Side-chain changes in a minibinder against a DNA methyltransferase-family protein

The target was a methylated-DNA-[protein]-cysteine S-methyltransferase DNA binding domain-containing protein from the bacterial candidate phyla, with this sequence: MPKVSKSQSAFAQAVYQLVRAIPKGKVMTYGQVAALLGHPRAAQQVGWVLHWSDFKEVPYQRVVNRFGSLADGYTRGGRQAHKFDLESEGIEVQDDMTIDLDRYLWHPPVKAVPKLARPEDLVLIDFASRPPRSNKIR

The starting design was a helical minibinder of 68 residues: SEALDRAFLATYEEAKALTDPESQLYAEMGRMILDRLEEARAAGDEEKLRRAEKQMREYMEGFQAHLQ

Folding the sequences together gives this model.
Amino acid sequence: MPKVSKSQSAFAQAVYQLVRAIPKGKVMTYGQVAALLGHPRAAQQVGWVLHWSDFKEVPYQRVVNRFGSLADGYTRGGRQAHKFDLESEGIEVQDDMTIDLDRYLWHPPVKAVPKLARPEDLVLIDFASRPPRSNKIR
Amino acid sequence: SEALDRAFLATYEEAKALTDPESQLYAEMGRMILDRLEEARAAGDEEKLRRAEKQMREYMEGFQAHLQ
Repeated sequence: MPKVSKSQSAFAQAVYQLVRAIPKGKVMTYGQVAALLGHPRAAQQVGWVLHWSDFKEVPYQRVVNRFGSLADGYTRGGRQAHKFDLESEGIEVQDDMTIDLDRYLWHPPVKAVPKLARPEDLVLIDFASRPPRSNKIR
Repeated sequence: SEALDRAFLATYEEAKALTDPESQLYAEMGRMILDRLEEARAAGDEEKLRRAEKQMREYMEGFQAHLQ
């Protein structure tokens, strides 16, 4: 079995696949992506993977932190470039450089989530495709 | 810098030796951080180097938290 290449780890490819599925005008958080992939503590790693993406077709502008804050490390243009890209999709950016997650958060259906995580982890994450009540495994 | 490299590599080797899914994720991420560090050094890009070194520290902190 060939090894995963330097920038194409199984986790990284799953992050790219899920982020590509985010509809225009919607977002996810780094933590939501991580949890849905079976690694609820890996929000930083999602950010690392997206920061180092060389792929033009990954809409990483659609991923924000748990407060809805725009990324300082977003491309060379930082938060202003992130704001521009989100606004071009019809997302309203507030004066404090956040977006309203109640309005823009996407809750993917289970079928949109890559099968990186073990099946039992995905069963627990299925809760994340419904109105939020808790982000932890019951 | 040499001390950081040694500590990171030791953490990375430890992650590769464990079989639980979270340690396996750390092994994948450690490889990616190494690749980015090597690219930053080859390019002489000081900003990318500082970012990679920050990520090395975050990696080690995160893995130690996982083990506890």

The site centred on a target helix carrying Q44, Q45, W48, V49, H51 and W52, with S9, A10 and F11 nearby and a loop contributing H39 and R41. The binder lay against it with its second and third helices. All structures and binding effects here were model predictions, and experiments might show something different. Each mutant was made from, and compared with, the best design up to that point, called the template.

The first mutant, Y26H+E28S, was expected to be a much weaker binder. On the binder's second helix, Y26 had only grazed target Q45, but E28 had hydrogen-bonded to target S9 and the backbone of A10 and F11. The mutant had no reliable bound structure. Serine was probably too short to replace glutamate, although the two mutations were not separated.

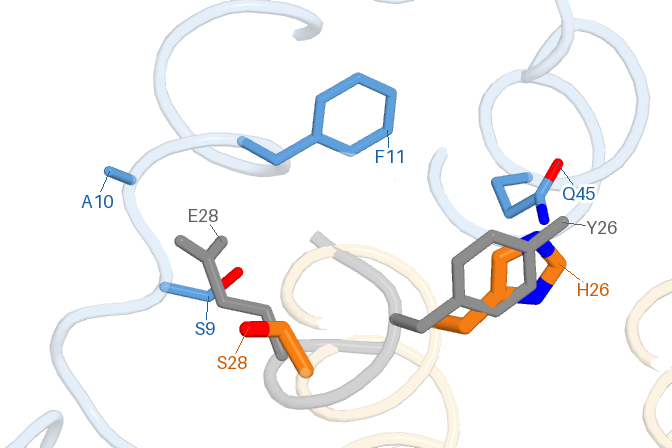
Y26H+E28S beside target S9, A10, F11 and Q45, with old side chains in gray, new ones in orange and target residues in blue. Here and below, any dashes link polar atoms that lie close in one sampled model; the discussion ignores those that don't recur across predictions.

L25F+Y59M was computed to be strongly unfavorable. Binder L25 had rested against target F11 and H39, while Y59, on the third helix, had met target W48. No convincing placement emerged afterward. A phenyl ring may have crowded the first spot, or methionine may have been a poor substitute for a flat ring at the second.

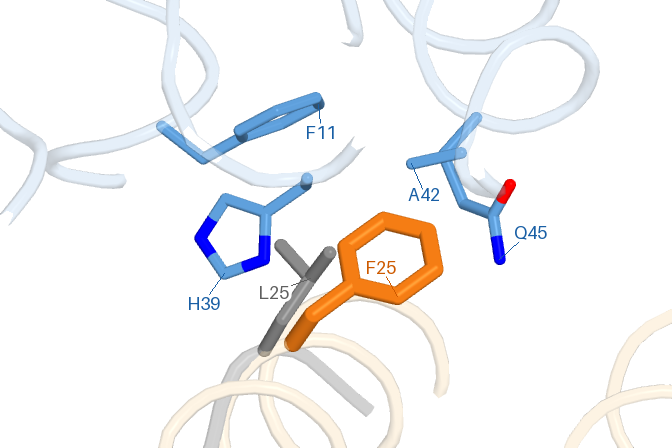
L25F overlaid on the template's pose, near target F11, H39, A42 and Q45.

With E22P, the expectation was a far weaker binder. E22, early in the binder's second helix, had made a hydrogen bond to target H39, and the mutant could not be placed with confidence. Proline cannot make that side-chain bond and also restricts the backbone, so either effect could have mattered.

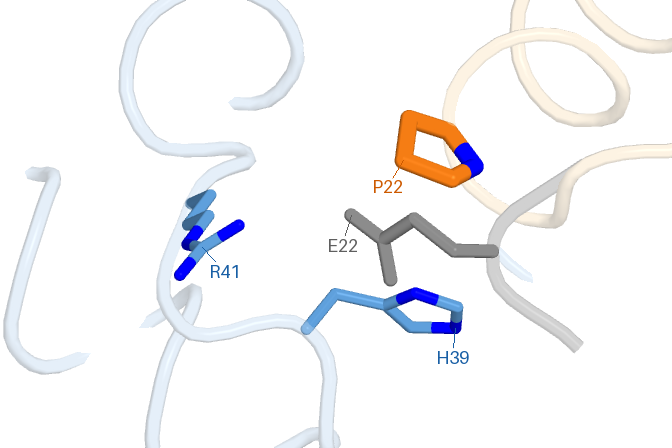
E22P with target H39 and R41.

The pair I33Y+D35Y was computed to be highly unfavorable. Binder I33 had sat against target W48 and W52, whereas D35 had scarcely reached target S7. Two bulky rings on the second helix may have been hard to accommodate, but the mutant's complex was too uncertain to show whether either clashed.

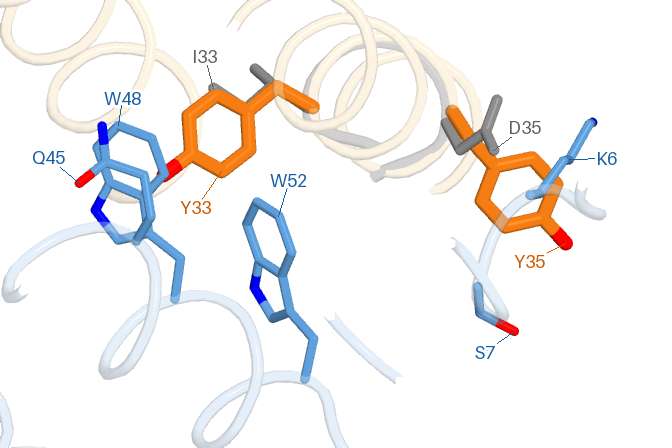
I33Y+D35Y overlaid on the template's pose, with target K6, S7, Q45, W48 and W52.

E58Q was expected to give a much weaker binder. From the third helix, E58 had touched target Q44 and W48 and hydrogen-bonded to the latter. Glutamine keeps nearly the same shape, yet no dependable pose remained. This suggested a need for the charged carboxylate, a good acceptor for the ring NH of tryptophan.

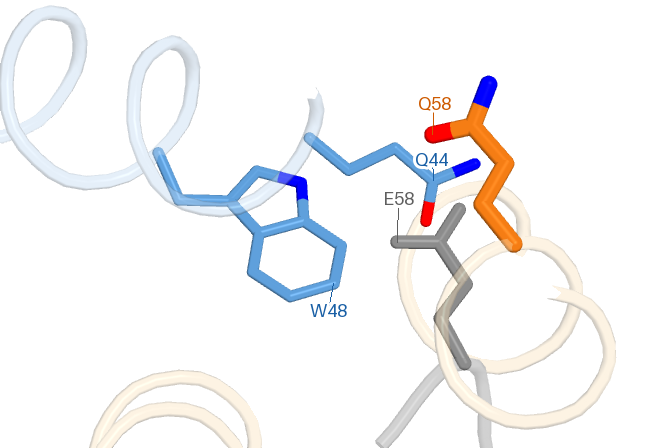
E58Q next to target Q44 and W48.

For L25V, the computed effect was sharply unfavorable. The binder's leucine had reached target F11 and H39, and with valine the binding mode was unresolved. Valine is shorter and less comfortable in a helix, so being hydrophobic was apparently not enough here.

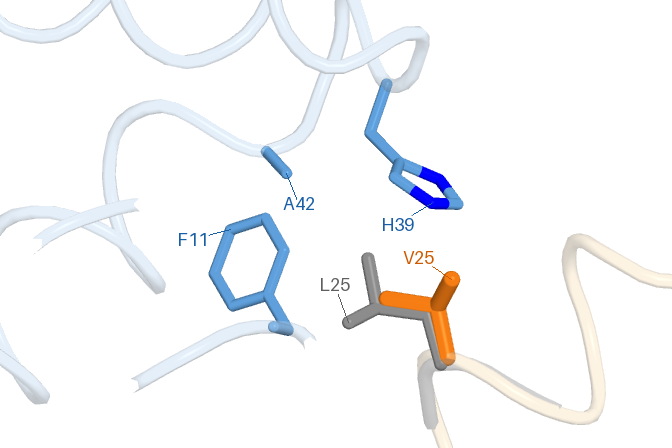
L25V superimposed on the template's pose, beside target F11, H39 and A42.

A52V was expected to be a much stronger binder, and it became the template. Neither alanine nor valine at this third-helix position made steady contact with the target, but the binder shifted on the site. Direct contacts did not explain the gain. The extra bulk may have adjusted how the binder's helices presented their other side chains.

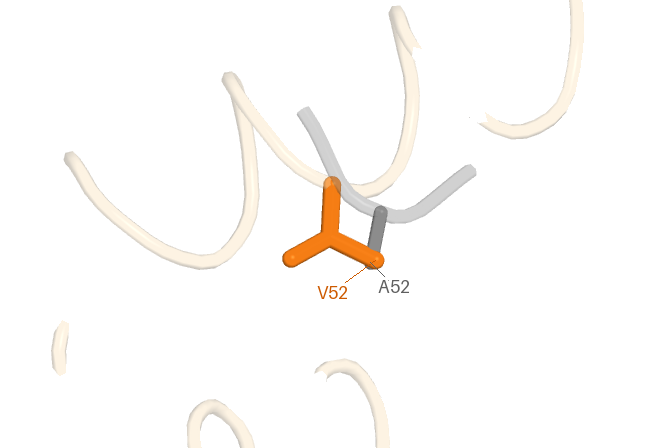
A52V on the binder, with no target residue near enough to be drawn.

On that template, M32I was computed to be very unfavorable. The methionine, on the second helix, had spanned target S9, A12 and W52, while isoleucine reached only W52. The pose moved, binder E28 lost its bond to the target's F11 backbone, and binder R51 and Q55 stopped packing against target H51 and W48, respectively. A long, flexible chain seemed to fit better than one branched near the backbone.

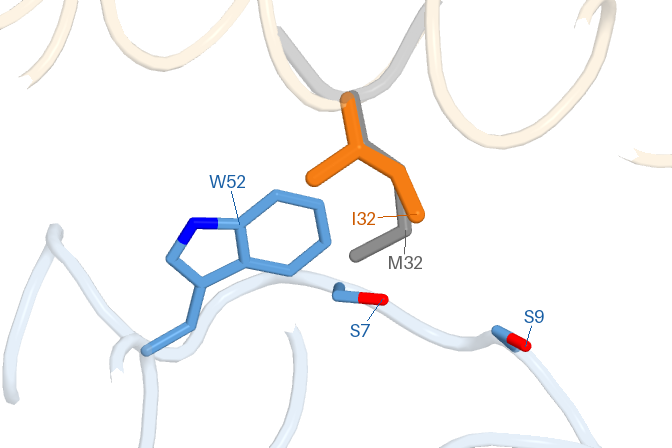
M32I with target S7, S9 and W52, the old binder overlaid on the new pose.

I33F+R51E was computed to be favorable, and both mutations were carried forward. Binder I33 had touched target W48 and W52, whereas F33 touched only W48. Binder R51 had packed against and hydrogen-bonded to target H51, whereas E51 lay against W52. In the shifted pose, binder L25 gained target Q45 and binder M32 traded target A12 for W48 and V49, though binder E58 lost its packing on W48. Closer fitting around the target helix may have helped, but neither mutation could take the credit alone.

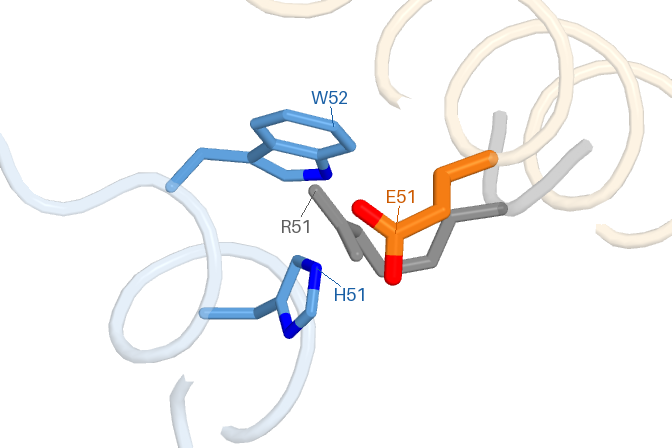
R51E alongside target H51 and W52.

The charge reversal E28K was expected to make a far weaker binder. Binder E28 had been bonded to target S9 and the backbone of A10 and F11, and the lysine mutant found no trustworthy pose. Backbone NH groups at the start of a helix welcome a negative acceptor, and lysine is a positive donor. Losing that acceptor would also fit the earlier result involving serine.

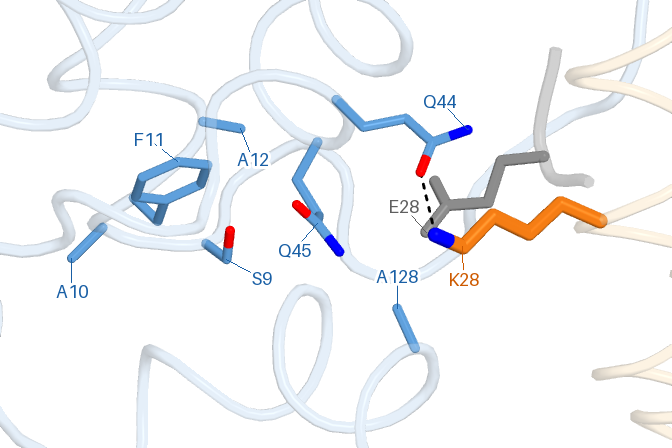
E28K among target residues including S9, A10, F11 and A12.

E51L came out as strongly unfavorable in the computation. Glutamate had contacted target W52, and leucine contacted both H51 and W52. Binder E58 regained its packing on target W48, but binder M32 lost W48 and V49. The broader local contact may therefore have come at the cost of more valuable packing in the middle of the site.

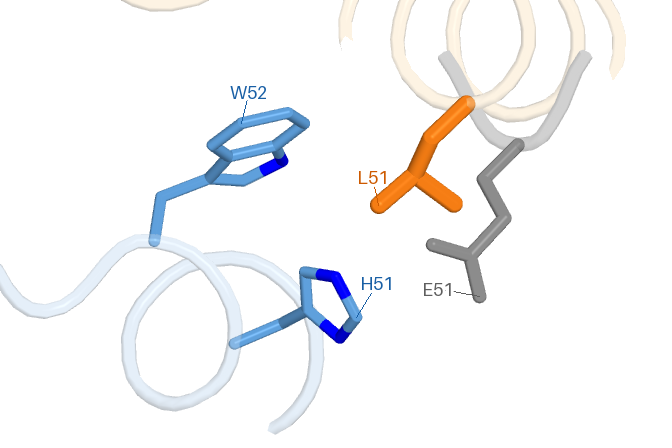
E51L facing target H51 and W52.

A much weaker binder was expected from P21E. Binder P21 had only brushed target H39, yet the mutant had no well-defined placement. So slight a contact did not account for the result. Proline often suits the first turn of a helix, and it may have helped shape the start of the second one.

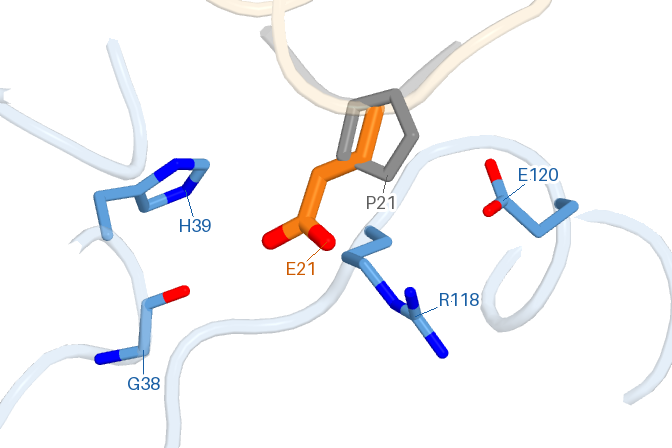
P21E overlaid on the template's pose, with target G38, H39, R118 and E120.

Q55L+Y59F was computed to be heavily unfavorable. On the third helix, Q55 had lain against target W48 and W52 and hydrogen-bonded to W52, while leucine kept only the W52 packing. Binder F59 still met W48, as tyrosine had. The contacts pointed toward the loss of the glutamine, although a role for the missing tyrosine hydroxyl could not be excluded.

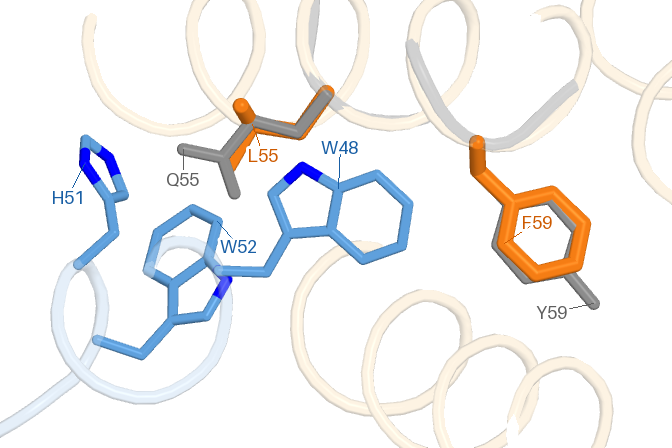
Q55L+Y59F near target W48, H51 and W52, the old binder superimposed on the new pose.

The mutant E22H+M32I was expected to be a far weaker binder. H22 contacted target R41 and A42 in place of the glutamate's bond to H39. I32 kept target W52 and reached K6, but gave up W48 and V49. Elsewhere, binder M29 and F33 gained target W52 as binder K48 and E51 lost it, M29 left target Q45, and binder H66 bonded to target R41. Since M32I had already been very unfavorable alone, it was the likelier cause.

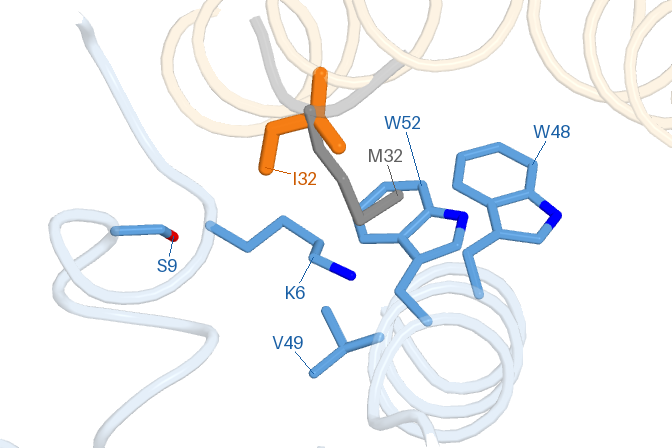
M32I surrounded by target K6, S9, W48, V49 and W52.

R36P was computed to be roughly neutral, so the template stayed as it was. Both arginine and proline at this second-helix position touched target W52. Binder D45 gained a salt bridge to target R76, binder E47 also met R76, and binder E58 packed against target W48, while binder L25 lost target Q45. The gains may have offset that loss and the strain proline usually puts on a helix.

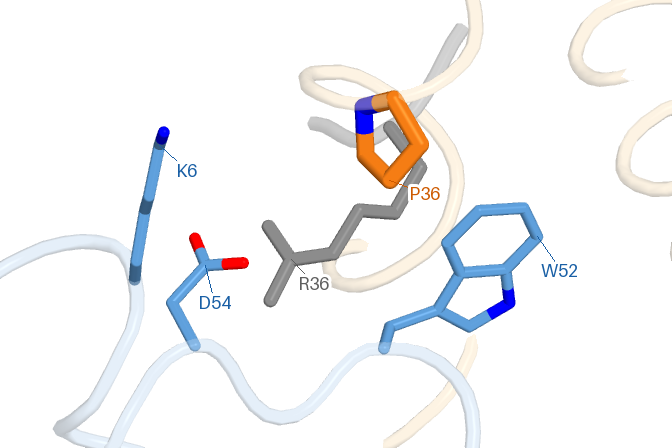
R36P close to target K6, W52 and D54.

For M29R+E51F, the computed outcome was very unfavorable. Binder M29 had nestled against target Q45, W48 and V49, and binder E51 against W52. No credible complex remained. Burying arginine's charge in a largely nonpolar patch was probably costly, but a hydrophobic residue at position 51 had already fared poorly, so both mutations were suspect.

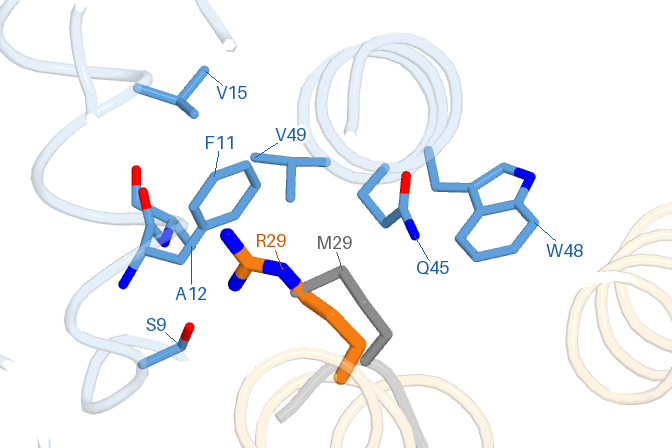
M29R overlaid on the template's pose, among target residues including F11, Q45, W48 and V49.

R36L was expected to yield a stronger binder and was adopted into the template. Leucine lay against target W52, just as arginine had, so a change of partners did not explain the gain. Plausibly, leucine offered the indole ring a nonpolar surface without arginine's charge or proline's cost to the helix.

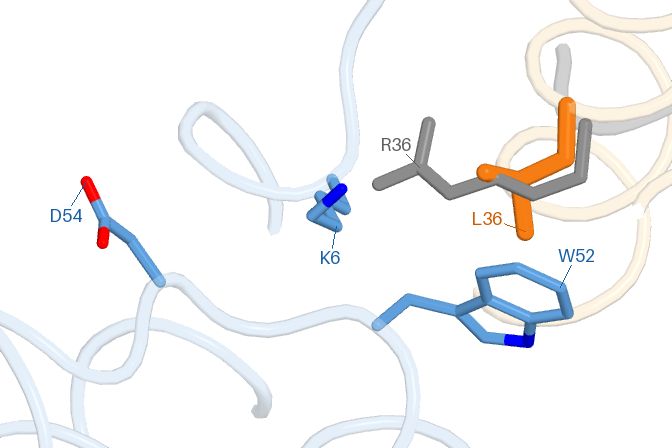
R36L with target K6, W52 and D54.

E22H alone was computed to make little difference and was not kept. The binder's glutamate had packed against and hydrogen-bonded to target H39, while histidine rested on target R41 and A42. The H39 bond thus appeared replaceable. In hindsight, this suggested that E22P had suffered from proline itself, and that M32I had driven the loss in E22H+M32I.

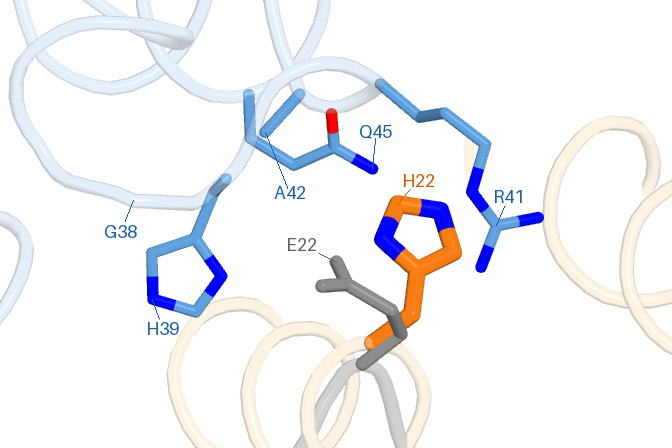
E22H beside target G38, H39, R41, A42 and Q45.

The best design of the series carried I33F+R36L+R51E+A52V. It had a confidently predicted interface and was expected to be a much stronger binder than the start. Its sequence was: SEALDRAFLATYEEAKALTDPESQLYAEMGRMFLDLLEEARAAGDEEKLREVEKQMREYMEGFQAHLQ

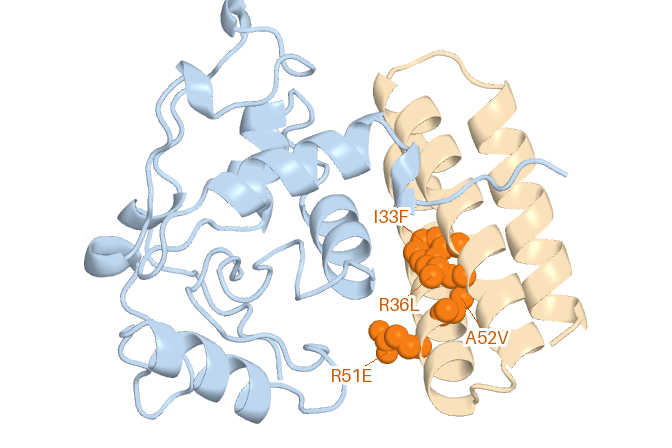
The whole final complex, with the target pale blue, the binder pale orange and the side chains that differ from the start as orange spheres.

Taken together, the predictions favored a binder that covered target W48, V49 and W52 with well-fitted nonpolar side chains. On the second helix, that meant flexible methionines at 29 and 32, leucine at 36 and phenylalanine at 33, the last tested only together with glutamate at 51. Leucine at 25 extended the patch to target F11 and H39. On the third helix, valine was preferred at 52, where it touched target W52 in the final complex, and Y59 lay against W48.

Around this core, the predictions favored particular polar groups on the binder: glutamate at 28 for target S9 and the neighboring backbone, glutamate at 58 for W48, and probably glutamine at 55 for W52. Position 22 accepted glutamate or histidine. They argued against proline at 22, glutamate in place of P21, side chains branched near the backbone at 25 or 32, a positive charge at 28, leucine at 51 and removal of the charge at 58.